Side-chain replacements in a nanobody against a Desulfovibrionaceae protein

The target was a Desulfovibrionaceae protein identified only as NA, or possibly one domain of it: MEISGQLEIGYQDDQGCFHKTFTMRLATLEDIEKAIEAAGIGASTARIRRYEWARTLTQLGSFKDEAITPEMLATLASTEFGILEDAQETLRGKLKAVSNASKNTEC

The starting binder was a nanobody, numbered sequentially along its chain: QLQLVESGGGLVQAGGSLRLSCTASGSYIFTGWFRQGPGKEREFVAVIFVALDKIYYVDSVKGRFTISRDNAKNTLYLQMNSLKSEDTAVYYCAAFEEGGGGFEFYWGKGTRVTVSS

Structure prediction before any mutation:
């Protein structure tokens, strides 16, 4: 399950172009643990989220998957954090609603 | 409601041993122990990442401390052997969980460990 959104200012590449569109998938427990491992044990929540988003963003402008790095996300304007955070929360809400629909097989 | 309760701290002579316990209900991304020595910042001591099945220790305790978990009792342990005076600190049980509003750290109240020479 993925969500798409748009950054306010975007990522400016080395050609001066701004990349504003993004697509995000849901993080697994493994994604979060690897993000913490890479960010450093004891790192701030904001740093951990940046490392998590580098794993879960499947598209940022013309960049895809592994081309999206924590270092790129560190250059975003501070106001973009809230946009990415809201997208992630909306995605969790959609998954919770699917699970609660009870048409899924429960074991 | 996530509550972490540590026990097992105390005064011990250098070279001695202590075992810390932490009871916690619920599921976590990781659990572990942190400590804060006199005049120092809080640092991690040992953590277990649940999904990766990985354990990390700070270098200064490797080979001396062992973290373990009893899932049936919801209990996290830290076995501390060959204690040194520099291990003197307040030890905190910690859990890291993804909540509705983001990542959340939960901390116990701490248990004091004093290593005398």
């Amino acid at each position: 399950m993925e969500i798409s959104g748009q950054l306010e200012i975007g990522y400016q590449d080395d050609q001066g172009c701004f990349h504003k569109t993004f697509t995000m998938r849901l993080a697994t427990l493994e994604d979060i643990e690897k993000a913490i491992e890479a960010a450093g044990i004891g790192a701030s929540t904001a740093r951990i989220r940046r490392y998590e988003w580098a794993r879960t963003l499947t598209q940022l402008g013309s960049f895809k998957d592994e081309a999206i790095t924590p270092e790129m996300l560190a250059t975003l304007a501070s106001t973009e954090f809230g946009i990415l955070e809201d997208a992630q929360e909306t995605l969790r809400g959609k998954l919770k609603a699917v699970s609660n629909a009870s048409k899924n097989t429960e074991c | 409601q996530l509550q972490l309760v540590e026990s097992g701290g105390g005064l011990v002579q250098a070279g001695g041993s202590l075992r810390l316990s932490c009871t916690a209900s619920g599921s976590y991304i990781f659990t572990g122990w942190f400590r804060q020595g006199p005049g120092k910042e809080r640092e991690f001591v040992a953590v277990i990442f649940v999904a990766l099945d990985k354990i990390y220790y700070v270098d200064s305790v490797k080979g001396r401390f062992t973290i373990s978990r009893d899932n049936a009792k919801n209990t996290l342990y830290l076995q501390m052997n060959s204690l040194k005076s520099e291990d003197t600190a307040v030890y905190y049980c910690a859990a890291f969980e993804e909540g509705g509003g983001g990542f959340e750290f939960y901390w116990g109240k701490g248990t004091r460990v004093t290593v005398s020479s």

All structures and binding effects described here were predicted, and none was measured.

Step 1 made the replacement Phe49Met in the binder, removing a ring that lay against target Glu33 and Ile36. The variant showed poorer predicted binding and could not be placed reliably on the target. A flexible chain may have covered this helix less well than a flat ring. The starting design remained the template, the best design so far.

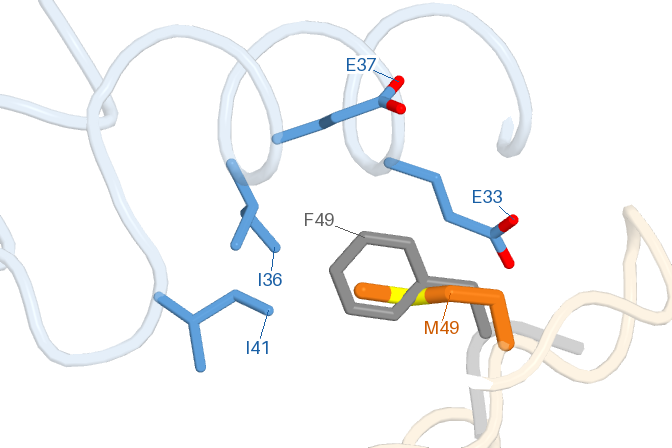
Phe49Met is overlaid on the earlier pose, with the old side chain gray, the new one orange and target Glu33, Ile36, Glu37 and Ile41 blue. In every panel, a dashed line is a polar contact in that particular model; the text counts only contacts that most of the models share.

Step 2, Phe96Leu, changed a ring that touched target Ile36 and Ile48. The change seemed to do nothing to modelled binding and was not kept. Leucine reached only Ile36, suggesting that the contact with Ile48 was dispensable from this position.

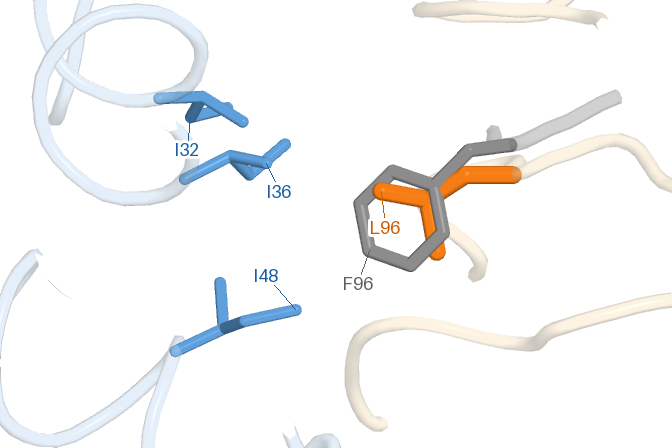
Phe96Leu is shown with target Ile32, Ile36 and Ile48.

Step 3, Glu104Ser, replaced a residue with no lasting target contact. Predicted affinity was gained as a result, and the variant became the template. Serine made no steady contact either, but neighbouring binder Phe105 now rested on target Gly42. Removing the charged side chain may have let the loop settle differently.

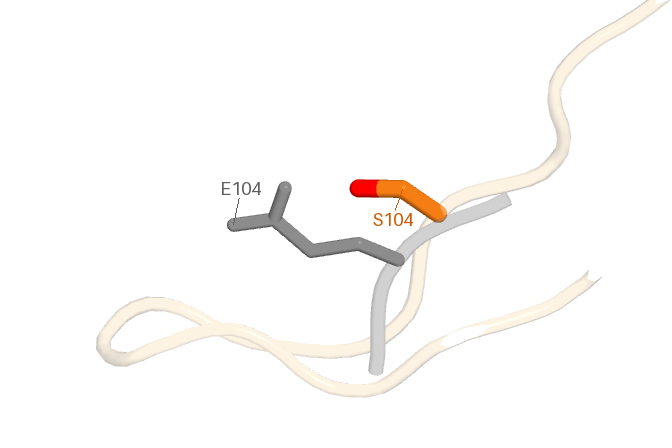
Glu104Ser is shown with no target residue near enough to draw.

Step 4 examined Phe30Val + Phe49Thr + Phe96Gly + Gly100Leu. All three rings touched target Ile36, with Phe49 also on target Glu33 and Phe96 on target Ile48, while Gly100 grazed target Arg92. Computed binding was greatly diminished, and no dependable pose emerged. Stripping the rings from around Ile36 was a plausible cause, though no single replacement could be blamed.

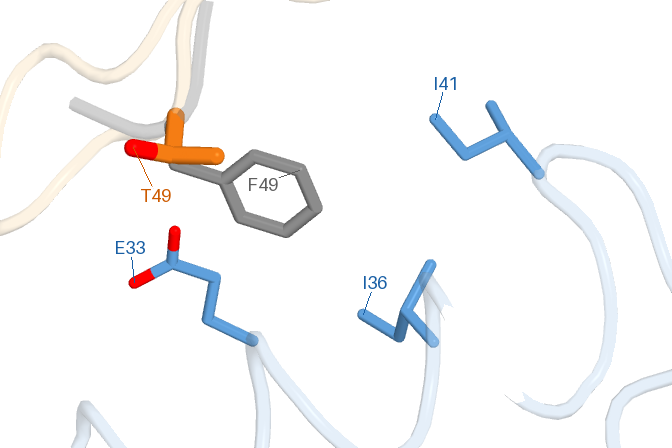
Phe49Thr is overlaid on the earlier pose beside target Glu33, Ile36 and Ile41.

Step 5 was Ile29Leu + Phe49Trp + Phe96Ile + Phe103Tyr. Binder Ile29 touched target Ile32, the rings at 49 and 96 shared target Ile36, and Phe103 lay against target Thr45, Ile48 and Arg49. The variant showed far poorer predicted binding, and its placement was uncertain. The side chains stayed largely hydrophobic, so their shapes probably mattered too.

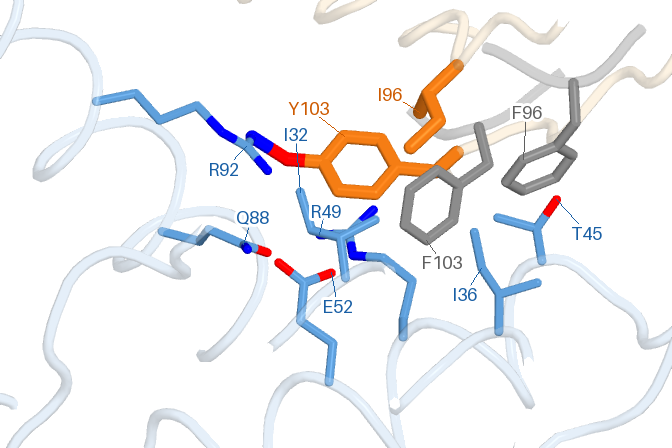
Phe103Tyr and Phe96Ile are shown with target residues including Ile32, Ile36, Thr45, Arg49 and Glu52.

Step 6, Phe105Tyr, added a hydroxyl to the ring resting on target Gly42. The change seemed to help greatly in the model and was carried into the template. Tyrosine kept that contact, reached target Thr45 and hydrogen-bonded to the backbone of target Ala43. Loops often leave backbone groups free for such bonds, and this one probably anchored the ring.

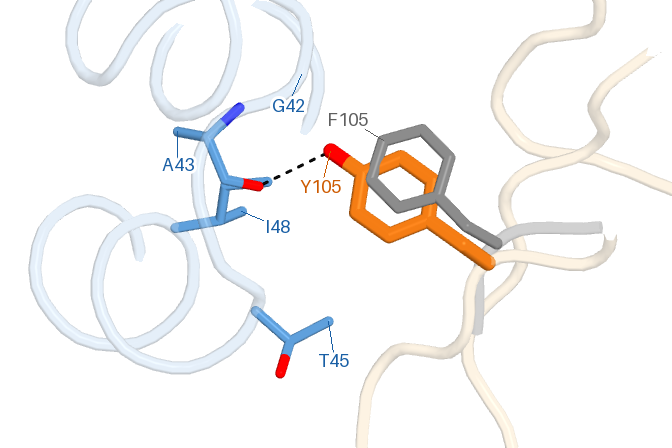
Phe105Tyr is shown with target Gly42, Ala43, Thr45 and Ile48.

Step 7, Phe49His, altered the ring against target Glu33 and Ile36. As a result, much predicted affinity was lost, and the model found no convincing pose. Histidine is aromatic but smaller and more polar. Together with the methionine result, this suggested that the site needed both a ring and a nonpolar surface.

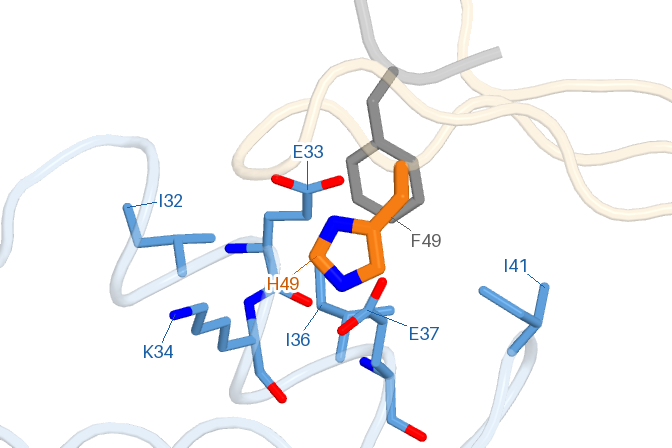
Phe49His is overlaid on the earlier pose near target residues including Glu33, Ile36, Glu37 and Ile41.

Step 8 examined Phe103Val, at the ring covering target Thr45, Ile48 and Arg49. Modelled binding was sharply diminished. The pose shifted, leaving valine with only a backbone hydrogen bond to Arg49, and salt bridges disappeared from binder Lys54 to target Glu33 and from binder Glu98 to target Arg49. The large ring had apparently helped seat the whole nanobody.

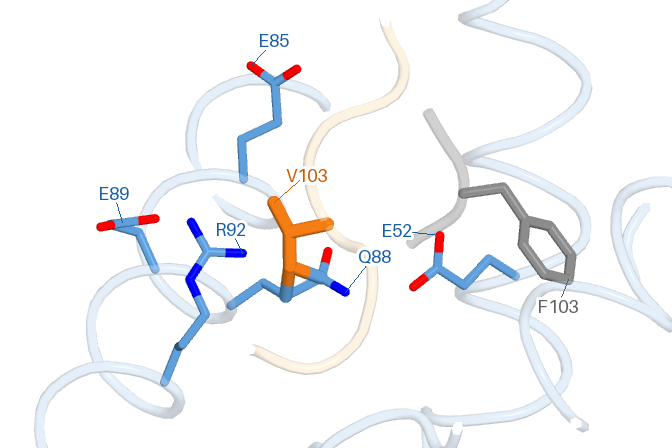
Phe103Val is shown with the old binder overlaid on the new pose, near target Glu52, Glu85, Gln88, Glu89 and Arg92.

Step 9, Ala51Met, lengthened a side chain that only brushed target Leu29. The variant showed far poorer computed binding. Methionine touched target Leu29, Glu30 and Glu33, and the binder backbone at 50 to 52 hydrogen-bonded to Glu33. However, binder Phe34 left target Gly42, and binder Lys54 lost its salt bridge. The added bulk may have made local contacts at the expense of the wider fit.

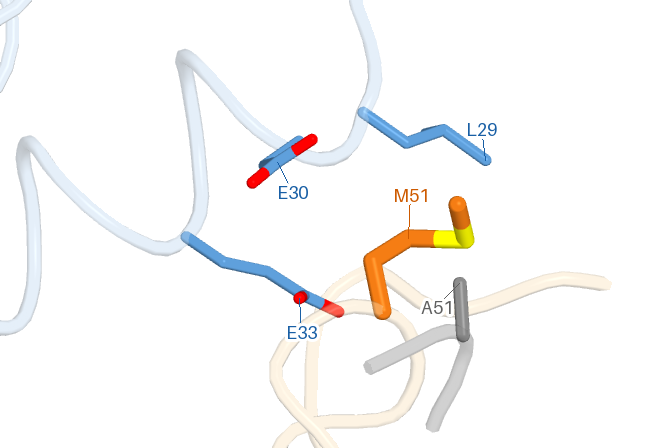
Ala51Met is shown with the old binder overlaid on the new pose, beside target Leu29, Glu30 and Glu33.

Step 10 was Leu52Ser + Asp53Gly + Phe96Leu + Phe103Tyr. Leu52 had touched target Glu33, Asp53 had no steady partner, and the two rings met around target Ile48. The combination seemed to help predicted binding and became the template. Ser52 hydrogen-bonded to Glu33, Gly53 stayed free, and Leu96 touched target Ile36. Tyr103 kept the old ring's contacts, added target Ile32 and hydrogen-bonded to target Glu52.

Binder Lys54 lost its bridge to Glu33, but binder Glu98 no longer sat close to the like charge of Glu52. Offering hydroxyls to both target glutamates and easing that repulsion could explain the gain, although the individual contributions were not separated.

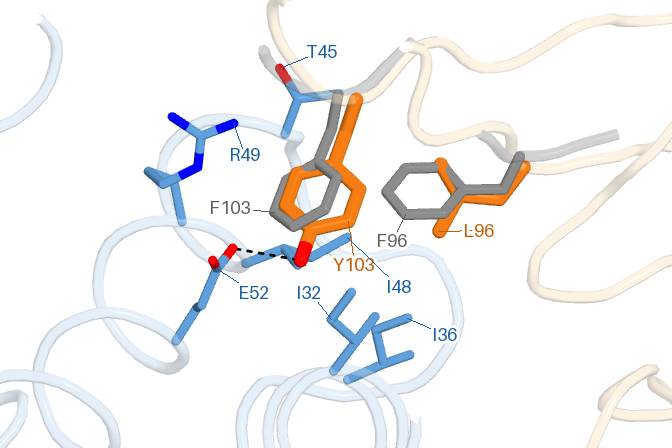
Phe103Tyr and Phe96Leu are shown with target Ile32, Ile36, Thr45, Ile48, Arg49 and Glu52.

Step 11 was Lys54Arg + Tyr103Trp + Ser104Gln + Tyr105Leu. Lys54 lightly touched target Glu33 and Glu37, Ser104 grazed target Thr45, and the tyrosines bonded to target Glu52 and Ala43. Predicted affinity fell steeply as a result, with no trustworthy pose. Losing both tyrosines was a likely contributor, but the other replacements could not be excluded.

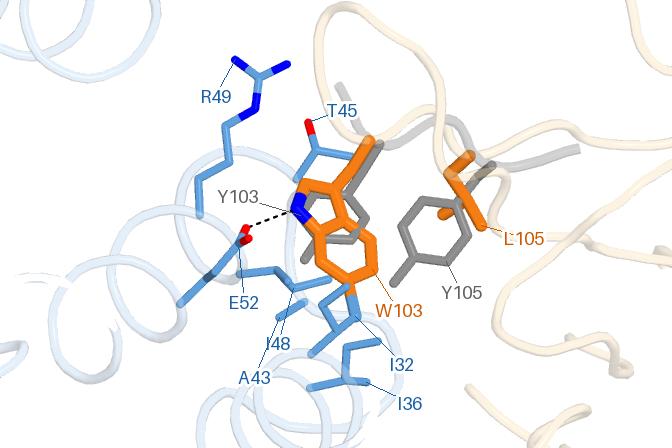
Tyr103Trp and Tyr105Leu are shown with target residues including Ala43, Thr45, Ile48, Arg49 and Glu52.

Step 12 examined Phe49Tyr + Leu96Tyr + Gly100Leu + Gly101Leu. Phe49 touched target Glu33, Ile36 and Ile41, and Leu96 shared Ile36. Gly100 made a backbone hydrogen bond to target Arg92, while Gly101 skimmed target Arg49, Glu85, Glu89 and Arg92. Modelled binding was greatly diminished, and the complex was poorly defined. Hydroxyls near Ile36 or crowding in the glycine-rich loop may have been responsible.

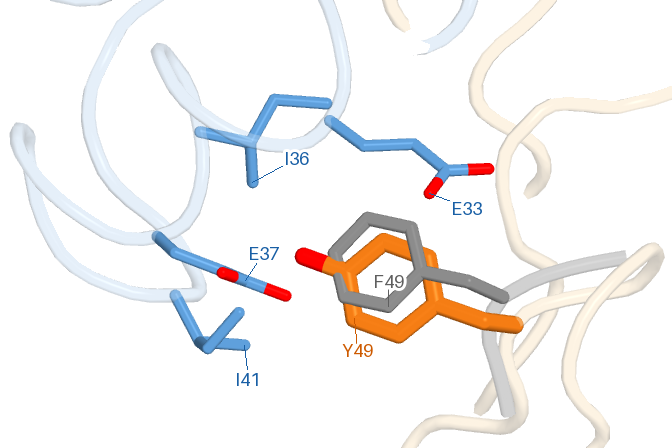
Phe49Tyr is shown with target Glu33, Ile36, Glu37 and Ile41.

Step 13 was Tyr28Pro + Phe30Tyr + Glu98Leu + Tyr103Phe. Tyr28 had no steady contact, Phe30 touched target Ile36, Glu98 formed salt bridges with target Arg49 and Arg92, and Tyr103 bonded to target Glu52. The variant showed essentially unchanged predicted binding, so the template stood. The bridges and the Glu52 bond went, as did binder Gly100's bond to Arg92. Pro28 stayed free, but Tyr30 bonded to the backbone of target Gly42 and Leu98 touched target Ile32, perhaps offsetting the losses.

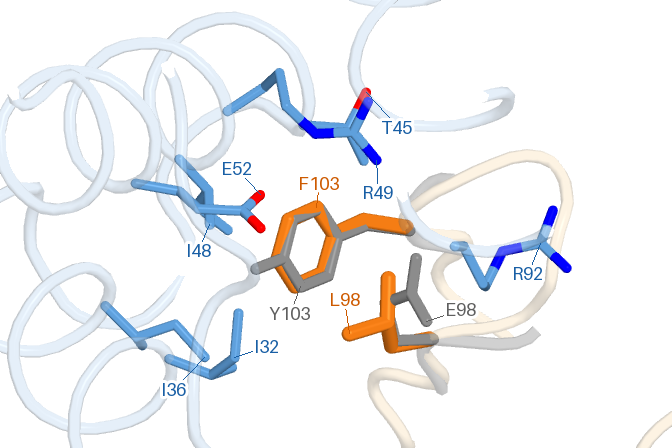
Tyr103Phe and Glu98Leu are shown with target residues including Ile32, Arg49, Glu52 and Arg92.

Step 14 was Ala51Asp + Ser52Thr + Leu96Phe + Gly101Pro. Ala51 and Gly101 made only glancing contacts, Ser52 bonded to target Glu33, and Leu96 touched target Ile36. The set seemed to hurt computed binding. Asp51 met target Leu29, Phe96 regained target Ile48, and hydrogen bonds formed from the Pro101 backbone to target Arg49 and from binder Tyr105 to target Gly42. However, Thr52 lost the Glu33 bond, binder Gly100 lost its bond to target Arg92, and binder Tyr103 left target Ile32. These losses, or the new negative charge near Glu33, may have outweighed the additions.

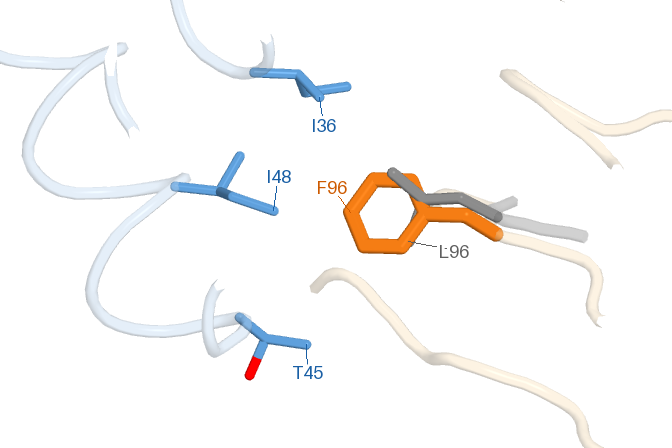
Leu96Phe is shown with target Ile36, Thr45 and Ile48.

Step 15, Glu97Ser, replaced another glutamate without a steady target partner. Predicted affinity was neither gained nor lost, and the template stayed. Serine also made no lasting contact. Removing a negative charge from this loop was apparently not enough in itself to repeat the gain at 104.

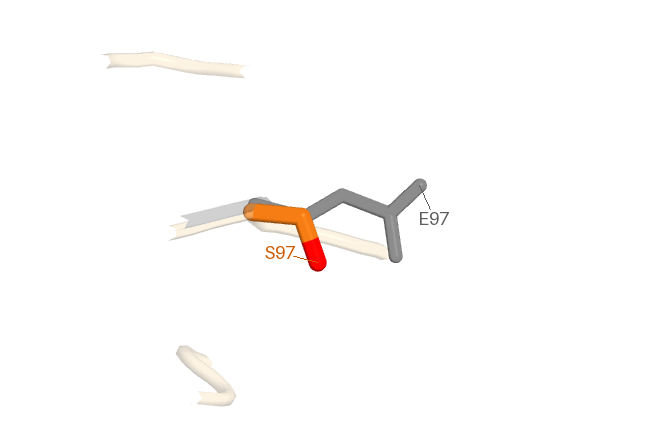
Glu97Ser is shown with no target residue within drawing distance.

Step 16 examined Glu98Leu alone, removing the charge paired with target Arg49 and Arg92. Modelled binding was essentially unaffected, and glutamate was retained. Leucine only brushed target Ile32 and Arg49, and binder Gly100 lost its bond to Arg92. The salt bridges probably contributed little overall, as is common when water competes for charged groups.

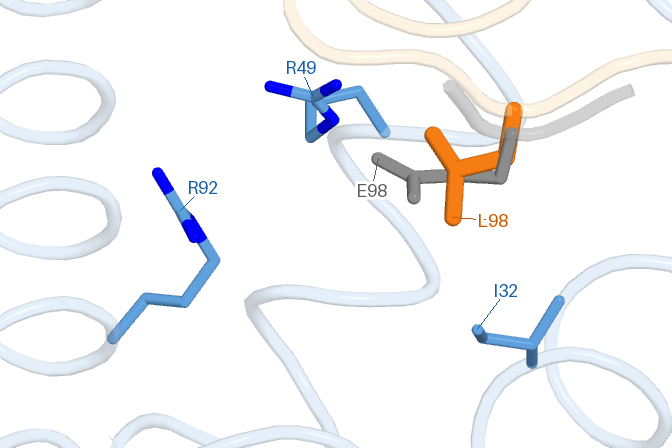
Glu98Leu is shown with target Ile32, Arg49 and Arg92.

Step 17, Ile29Val, shortened a side chain lying against target Ile32. The variant showed about the same predicted binding and was not adopted. Valine still reached Ile32, and binder Ser52 gained a backbone hydrogen bond to target Glu33. The extra carbon of isoleucine appeared unnecessary.

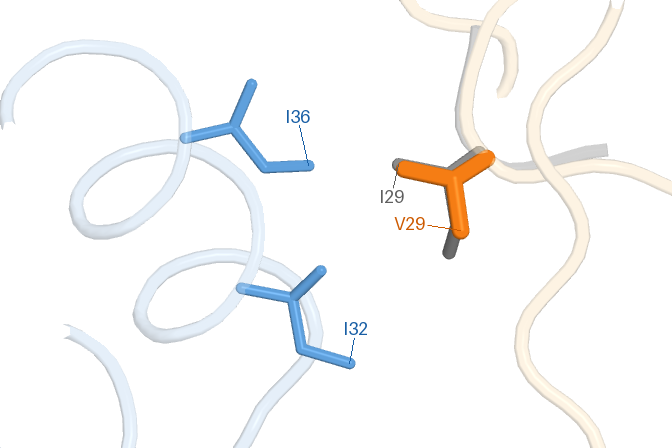
Ile29Val is shown with target Ile32 and Ile36.

Step 18, Tyr105Thr, replaced the residue that covered target Gly42 and Thr45 and bonded to target Ala43. The change seemed to hurt badly in the model. Threonine made no steady contact, presumably because it lacked the ring that supplied packing and carried the hydroxyl out to the target loop.

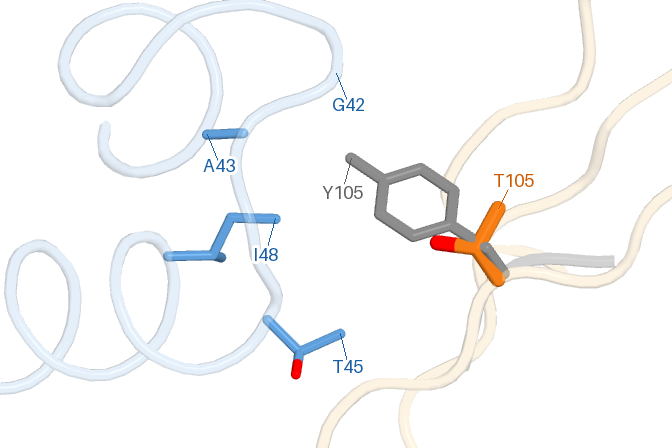
Tyr105Thr is shown with target Gly42, Ala43, Thr45 and Ile48.

Step 19, Gly99Ser, added a small side chain where there had been no stable target contact. Computed affinity was neither gained nor lost, and glycine stayed. Serine grazed target Arg92, while binder Glu98 lost its bridge to target Arg49, again suggesting that this bridge mattered little.

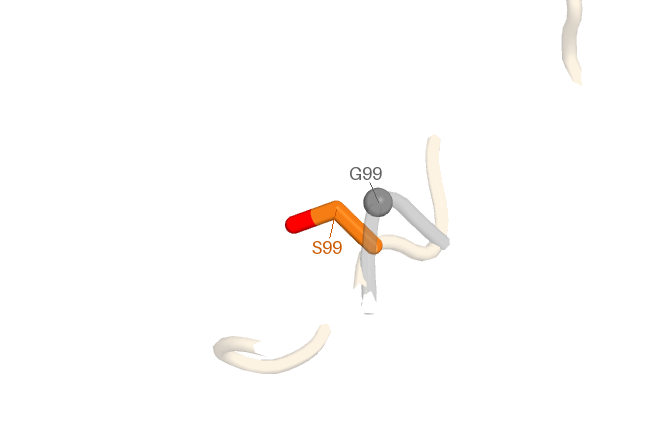
Gly99Ser is shown with no target residue close enough to appear.

The best design was the template from step 10, carrying Leu52Ser + Asp53Gly + Phe96Leu + Phe103Tyr + Glu104Ser + Phe105Tyr. Its interface was modelled with confidence, and its predicted binding was far better than that of the starting design.

Its sequence was: QLQLVESGGGLVQAGGSLRLSCTASGSYIFTGWFRQGPGKEREFVAVIFVASGKIYYVDSVKGRFTISRDNAKNTLYLQMNSLKSEDTAVYYCAALEEGGGGYSYYWGKGTRVTVSS

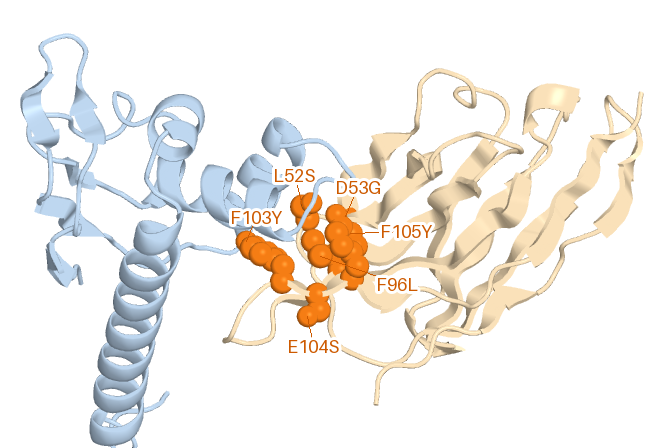
The whole final complex is shown with the target pale blue, the binder pale orange and the side chains that differ from the start as orange spheres.

Overall, the predictions favored aromatic side chains at three binder positions. At 105, tyrosine gave the clearest single gain, lying on target Gly42 and Thr45 and bonding to the backbone of target Ala43. At 103, a ring over target Thr45, Ile48 and Arg49 was preferred, with tyrosine also reaching target Glu52, though its advantage over phenylalanine was never isolated. At 49, phenylalanine against target Glu33, Ile36 and Ile41 did better than methionine or histidine.

Around these, the favored design covered target Ile32, Ile36, Ile41 and Gly42 with nonpolar binder residues at 29, 30, 34, 44, 47 and 96. Binder Ser52 and Tyr56 offered hydroxyls to target Glu33 and Glu37, and serine was preferred to glutamate at binder position 104. The binder tolerated valine at 29, leucine or phenylalanine at 96, and the single replacements tried at 97 to 99, even when salt bridges were lost. The predictions argued against short side chains at 103 or 105, a bulky methionine at 51, and replacing Phe49, whether alone or with other residues around target Ile36.